Researcher: What surface does this nanobody cover on its target, a response regulatory domain-containing protein from unclassified Ignavibacteria?
Target: MNILIVDDSPQIRINLKKFLSEIKGINVSGEAESSGDAVELINKIKPELIILDVELKNSSGFDVLKYVKKNMHSIVIMFTNHSSGYKNKAQAERADFFFDKTTELDKLLTTIKDLI
Starting binder: EVQLVESGGGLVQPGGSLRLSCAASGRTRNINIMAWFRQAPGQEREFVAGINWSGDNILYADSVRGRFTNSRDNSKNTLYLQMNSLRAEDTAVYYCAARPGNFDEILPDEDFYYYWGQGTLVTVSS

Modelled complex:
């Protein structure tokens, strides 16, 4: 299962890659920190699953989500801090999952294992 | 991986009833939304009914509202469709579908459903 990580924090991307590397059947095929770079990579690698932060470098994860749901069939997991402020918009824009970075990392990892 | 297996299809007269079942197995923990779709010969596949895990959000297509009842038994991982007052136009292959996610919104667009059964045939004929 090819995964794209979209988050503007290098530390978050490093930690996610570390935990995901322990899961058999996973390949982190790319990383991006802005919506423009993410869309470019999506077209190139056609990921099956995208872990997506809302607040990106000079851009919004919602632009990535809209692009994916219009053009692709990828599973999109929103993974973000300010979760209470973004959950309704993530649902309206058709995200598949929504998890809080500070409290729900274990749920994220368990969910990915079950999707393989 | 999730496997969906439909059963309960068959031949019935107009005005009759059938109950369809869909057994879900595998890693079903992430399945919130389950739905029924149907496809008549020469037609596009269309949404029939959907239900969330808790059963407190249920959506019906206009063509079946009041005649069909969608329900689920989570202890058995089974989705049900009770079909009453059947009409010739209900003749179709009925498919069970499931969407992974942690949102309760039921989407009638088949493109949001990741897991599908092989279907069960319902024929309504005099």
């Amino acid at each position: 299962m090819n995964i794209l990580i979209v988050d503007d924090s290098p530390q978050i991307r490093i930690n996610l890659k570390k935990f995901l590397s322990e899961i058999k059947g996973i390949n982190v095929s790319g990383e991006a920190e802005s919506s423009g770079d993410a869309v470019e990579l999506i077209n190139k690698i056609k990921p099956e699953l995208i872990i997506l932060d809302v607040e990106l470098k000079n851009s919004s994860g919602f632009d990535v989500l809209k692009y994916v749901k219009k053009n692709m069939h990828s599973i999109v997991i929103m993974f973000t801090n300010h979760s209470s402020g973004y959950k309704n918009k993530a649902q309206a824009e058709r995200a598949d999952f929504f998890f809080d970075k500070t409290t729900e990392l274990d749920k994220l990892l368990t969910t990915i294992k079950d999707l393989i | 991986e999730v496997q969906l297996v439909e059963s309960g299809g068959g031949l019935v007269q107009p005005g009759g009833s059938l109950r369809l079942s869909c057994a879900a197995s595998g890693r079903t923990r992430n399945i919130n939304i389950m739905a029924w779709f149907r496809q008549a010969p020469g037609q596009e596949r269309e949404f029939v009914a959907g239900i969330n895990w808790s059963g407190d959000n249920i959506l019906y297509a206009d063509s079946v509202r009041g005649r069909f009842t969608n329900s689920r038994d989570n202890s058995k991982n089974t989705l049900y469709l009770q079909m009453n007052s059947l009409r010739a136009e209900d003749t179709a292959v009925y498919y069970c579908a499931a969407r992974p996610g942690n949102f309760d919104e039921i989407l009638p667009d088949e493109d949001f459903y990741y897991y599908w059964g092989q279907g069960t045939l319902v024929t309504v004929s005099s």

Modeller: Its CDR3 lies along the target's F97–F98 strand and the preceding helix and loop, while CDR1 meets the C-terminal helix. Numbering is sequential along each chain. All structures and binding effects here are computed, not measured. Each design is compared with the reference, the best so far.

Researcher: The binder's N30, in CDR1, touches the target's F97 and T111 and hydrogen-bonds to the T111 backbone. Is N30→L expected to raise or lower affinity?

Modeller: Neither, so the reference stands. Leucine loses the hydrogen bond but adds packing against the target's D114 and L115, perhaps an even trade.

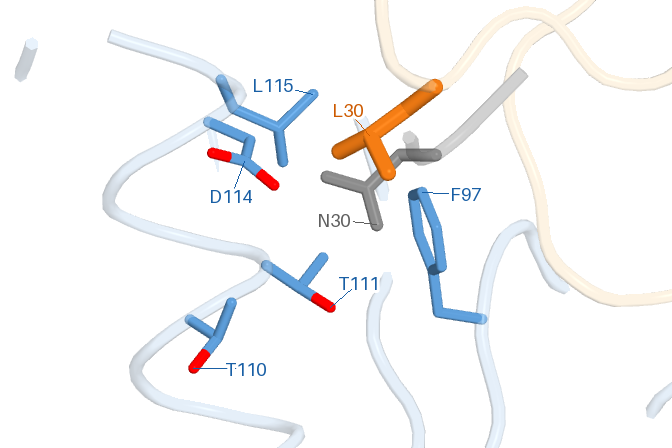
N30→L beside F97, T111, D114 and L115, with the old side chain gray, the new one orange and target residues blue. These views use one predicted model apiece and draw its polar contacts as dashes; only those that persist from model to model count as bonds in the text.

Researcher: F112, in the binder's CDR3, rests against the target's R94. How does F112→Y affect the bound state?

Modeller: It is predicted to be stabilised, and this becomes the reference. Tyrosine keeps that contact, while the binder's Y114 gains a hydrogen bond to the target's K69. The benefit may be indirect, since the added hydroxyl has no evident partner.

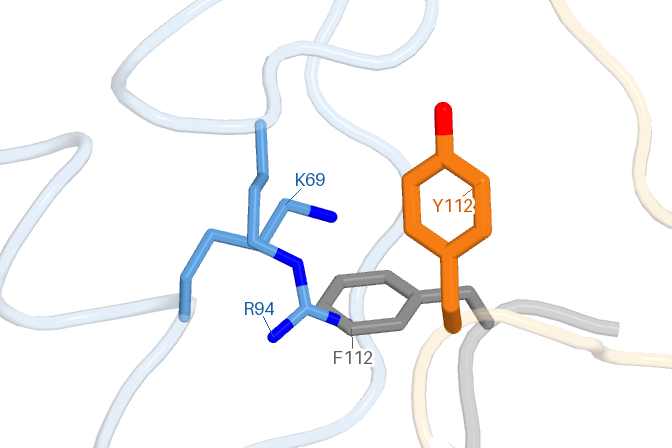
F112→Y with the target's K69 and R94.

Researcher: That CDR3 residue, Y114, hydrogen-bonds to the target's K69 and D96 and leans on I75. With Y114→S, would the binder hold more firmly?

Modeller: No, far less firmly in the prediction, with no reliable placement on the target. Serine keeps a hydroxyl but probably lacks the ring's reach and packing surface.

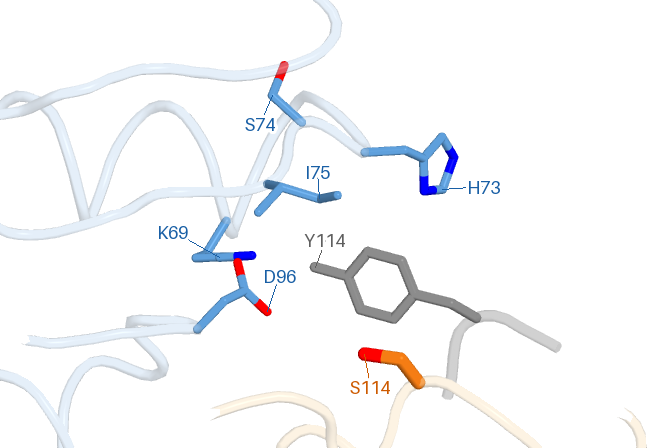
Y114→S with the target's K69, I75 and D96.

Researcher: The binder's P100, in CDR3, sits against the target's F97. After P100→I, does binding go down?

Modeller: Yes, predicted binding drops. Isoleucine touches both F97 and I75, but the salt bridge from the binder's R99 to the target's D96 disappears, as does the binder's L107 contact with R94. Proline's rigidity may keep these neighbours positioned.

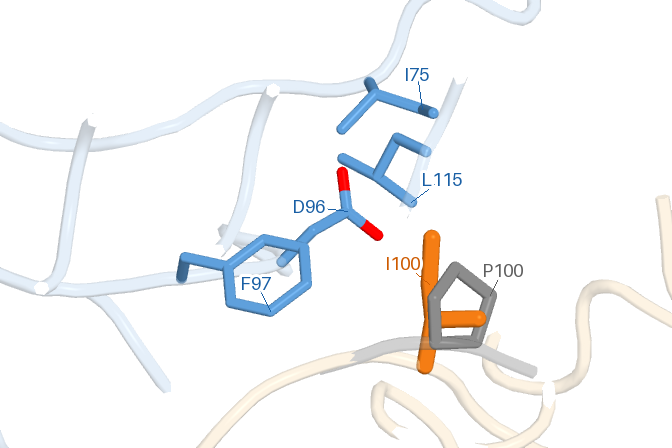
P100→I with the target's I75, D96 and F97.

Researcher: Back at the binder's Y114, with its contacts to K69, I75 and D96, does Y114→P tighten or loosen the complex?

Modeller: It greatly loosens the modelled complex. Proline makes no lasting contact, and the R99 salt bridge goes too. As with serine, losing the ring probably matters, and proline may also distort the backbone.

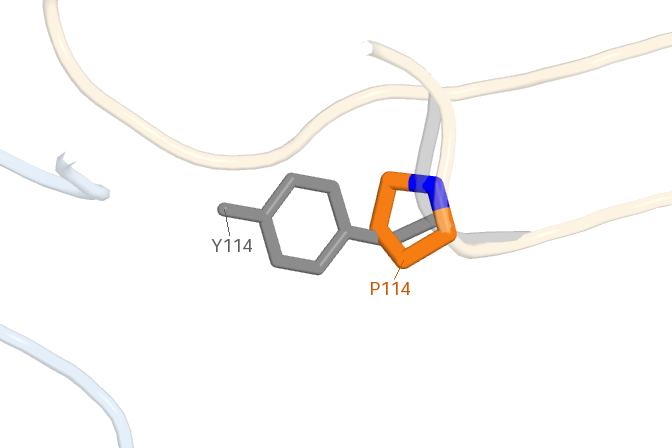
Y114→P, with the old binder laid onto the new pose and no target residue close enough to draw.

Researcher: The binder's N30 now touches F97 and L115 and bonds to the T111 backbone. In CDR3, G101 grazes D96 and F97, and E105 touches Q91. Is N30→Y/G101→L/E105→L expected to enhance affinity or reduce it?

Modeller: It is expected to reduce it sharply, leaving no dependable pose. Extra bulk may crowd the interface, but no single substitution can be blamed.

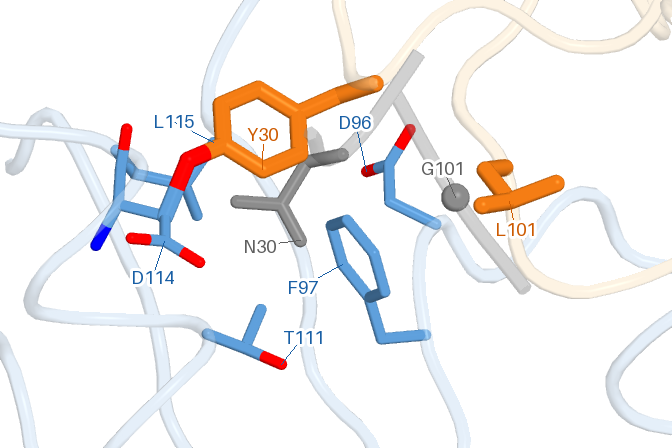
N30→Y and G101→L near the target's D96, F97, T111 and L115.

Researcher: What about N30→A alone, at that site by F97, T111 and L115? What happens to the bound state?

Modeller: It is stabilised in the model, and this is the new reference. Alanine touches only L115. Asparagine's hydrogen bond seems dispensable, and since leucine brought no gain earlier, a small side chain may simply fit more easily.

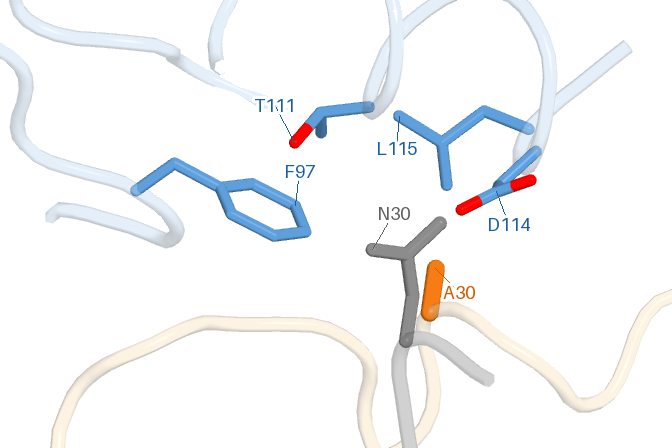
N30→A with the target's F97, T111 and L115.

Researcher: The binder's D56, in CDR2, has no consistent target contact. Would D56→S give a firmer hold?

Modeller: No, the predicted hold is about the same. Serine also stays clear of the target, and the reference keeps aspartate.

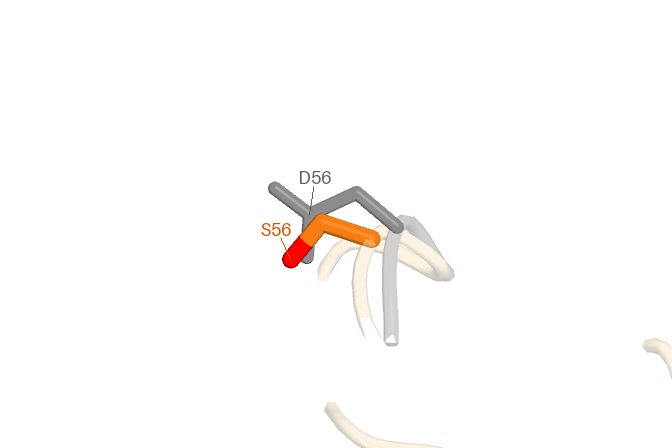
D56→S, with no target residue close enough to draw.

Researcher: The binder's W53, also in CDR2, is likewise out of contact, while G101 only brushes D96 and F97. After W53→R/D56→S/G101→S, does binding fall?

Modeller: No, predicted binding rises, and all three substitutions enter the reference. S101 hydrogen-bonds to the target's D96 backbone, and the binder's E105 replaces its D109 in a salt bridge with R94. R53 and S56 make no steady contact. The serine bond is a plausible contributor, but only D56→S appears alone, so the credit remains unassigned.

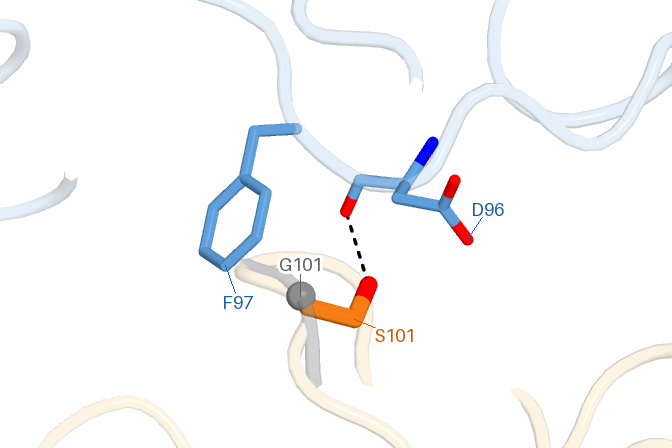
G101→S with the target's D96 and F97.

Researcher: Beside S101 and its D96 bond, the binder's N102 bonds to the D96 and F98 backbones and touches F97. Its F103 nestles among K87, A90, Q91 and A95 through F98. Does S101→R/N102→F/F103→Y tighten or loosen the complex?

Modeller: The modelled complex is much looser, with no convincing pose. Enlarging three consecutive residues may overfill this closely fitted stretch, though their effects cannot be separated.

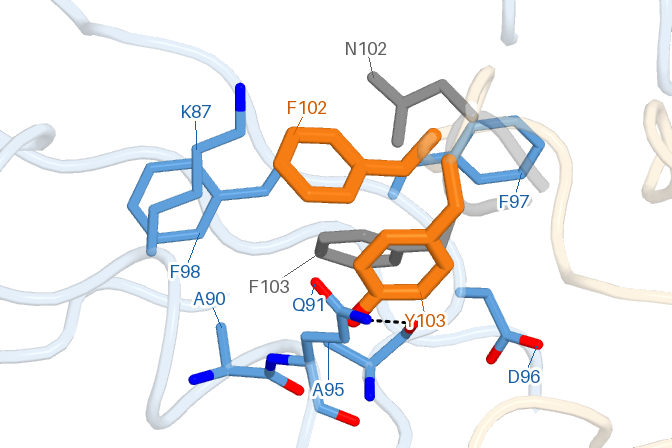
N102→F and F103→Y near the target's K87, Q91, F97 and F98.

Researcher: The binder's L107, in CDR3, lies against the target's R94. Is L107→S expected to help or hurt affinity?

Modeller: Neither, and leucine stays. Serine hydrogen-bonds to R94, and the salt bridge passes from E105 back to D109. Arginine offers both a hydrocarbon stem and a charged tip, which may explain why either partner serves.

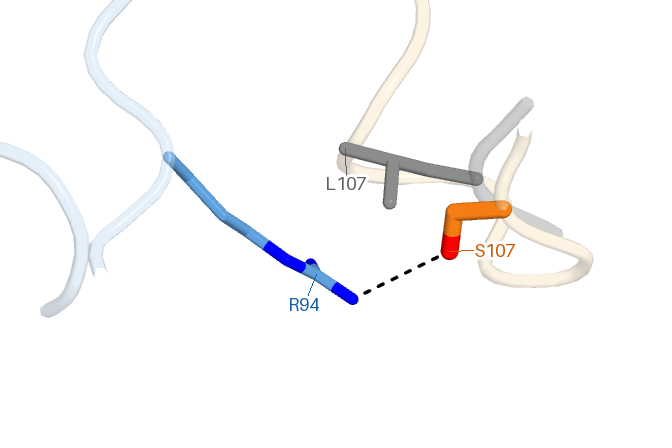
L107→S with the target's R94.

Researcher: How does S101→E/F103→S/L107→K affect the bound state, given S101's bond to D96, F103's pocket and L107's contact with R94?

Modeller: It is strongly destabilised in the prediction, and the pose becomes uncertain. Glutamate near D96 and lysine near R94 could be repelled, and serine could leave the pocket empty. Any of these might contribute.

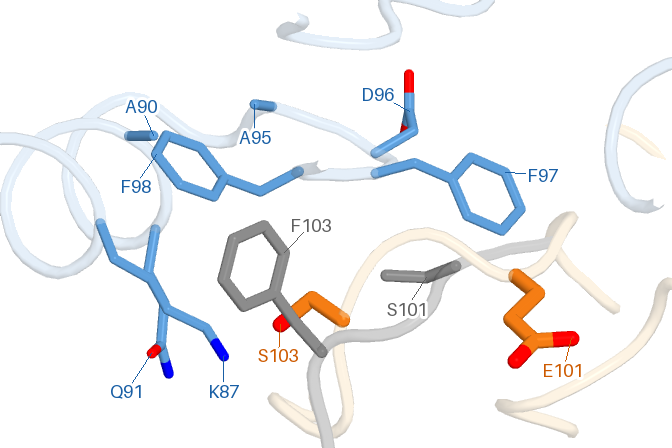
S101→E and F103→S laid onto the earlier pose, near the target's A90, D96 and F97.

Researcher: With only S101→Q, replacing the serine bonded to the D96 backbone, would the binder grip more firmly?

Modeller: No, less firmly in the model. Glutamine touches D96 without the hydrogen bond, and the binder's R99 ends up near the target's similarly charged K69. The longer side chain probably fits poorly so close to the backbone.

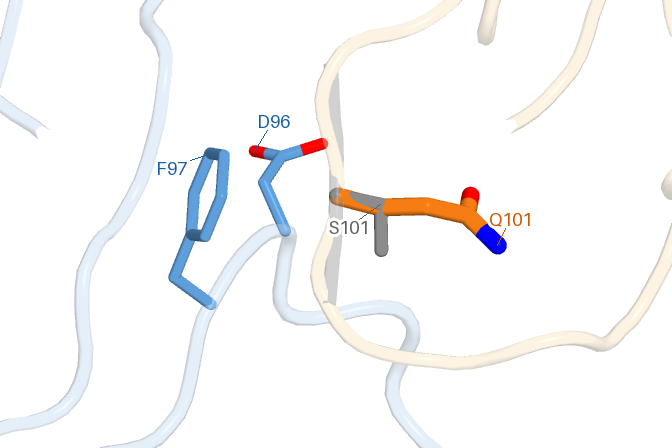
S101→Q with the target's D96 and F97.

Researcher: The binder's N102 touches F97 and bonds to the backbones of D96 and F98. Does binding drop after N102→I?

Modeller: Yes, it is predicted to drop. Isoleucine keeps the main-chain bond to D96 and packs against F97, F98 and F99, but loses the F98 hydrogen bond. The binder's F103 also slips from A90 and F97. An exposed strand backbone likely prefers a polar partner.

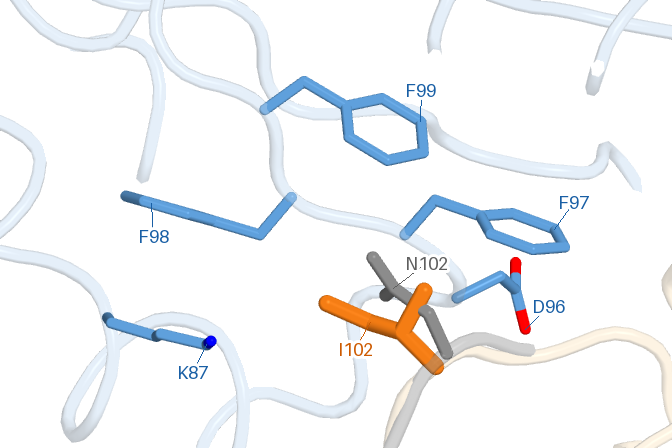
N102→I with the target's D96, F97, F98 and F99.

Researcher: The binder's R29, in CDR1, touches the target's D114. R99 forms the D96 salt bridge and bonds to the R94 and A95 backbones, and F103 occupies its pocket. Does R29→I/R99→Y/F103→T tighten or loosen the complex?

Modeller: It loosens the computed complex severely, and no trustworthy pose remains. Two positive charges near target aspartates vanish together with the ring, so the cause is ambiguous.

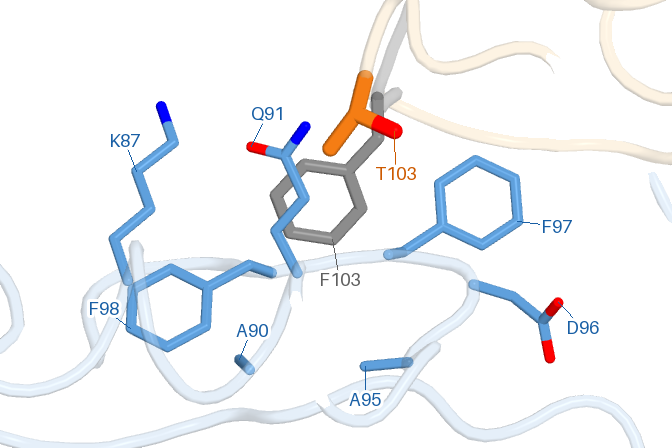
F103→T laid onto the earlier pose, near the target's K87, A90, Q91 and F97.

Researcher: Is F103→T alone, in that pocket between K87, A90, Q91 and A95 through F98, expected to enhance or reduce affinity?

Modeller: It is expected to reduce it greatly. Threonine reaches only Q91, which suggests that the ring anchors the loop by filling the space between helix and strand. That loss could also suffice to explain the preceding design.

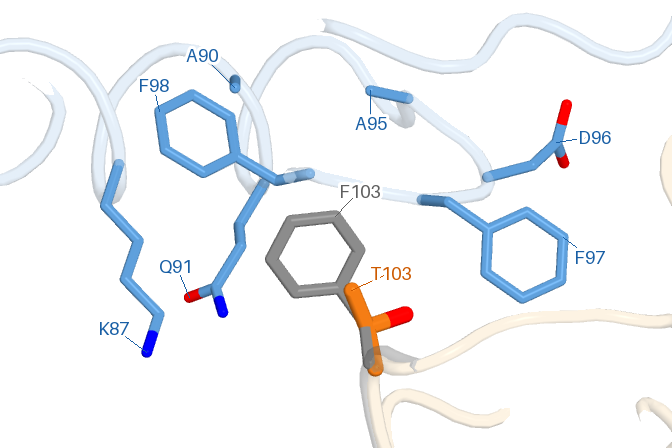
F103→T with the target's K87, A90, Q91, A95 and F97.

Researcher: The binder's P100 now contacts the target's F97 and L115. What does P100→A do to the bound state?

Modeller: It is destabilised in the model. Alanine retains only F97, and the binder's E1 loses its backbone bond to the target's I116. With both larger and smaller replacements faring worse, proline's shape and constraint probably matter.

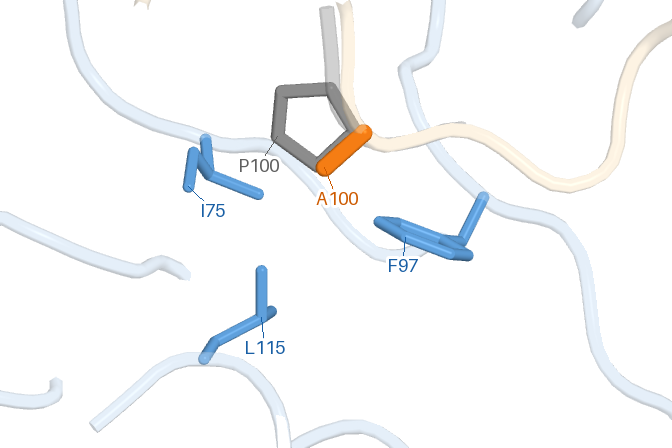
P100→A with the target's I75, F97 and L115.

Researcher: Which design is best overall, and what does this target want?

Modeller: The best carries N30→A/W53→R/D56→S/G101→S/F112→Y. It is predicted to bind far better than the start, with a confidently modelled interface.
Final binder: EVQLVESGGGLVQPGGSLRLSCAASGRTRAINIMAWFRQAPGQEREFVAGINRSGSNILYADSVRGRFTNSRDNSKNTLYLQMNSLRAEDTAVYYCAARPSNFDEILPDEDYYYYWGQGTLVTVSS

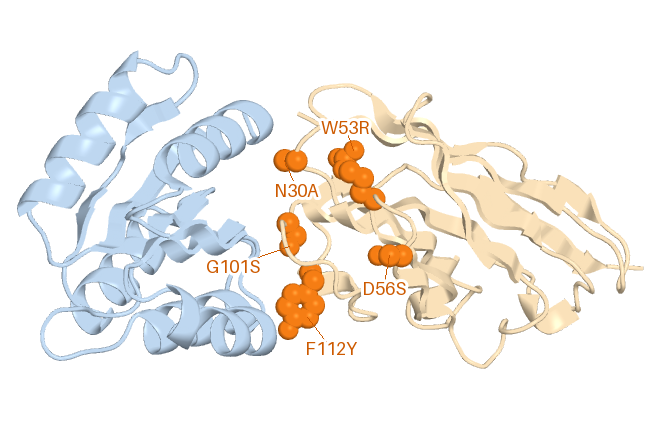
The whole final complex, with the target pale blue, the binder pale orange and changed side chains as orange spheres.

Modeller: The predictions favor aromatic anchors in the binder: F103 between the target's helix and strand, and Y114 reaching K69, I75 and D96. Around the target's D96–F98 stretch, they favor a rigid P100 and compact polar residues, S101 and N102, that bond to backbone, with R99 supplying a salt bridge. Alanine suits binder position 30 and tyrosine suits 112, while 56 and 107 tolerate serine. They disfavor shrinking either anchor, replacing the proline, lengthening residue 101 or trading N102's hydrogen bond for hydrophobic contact.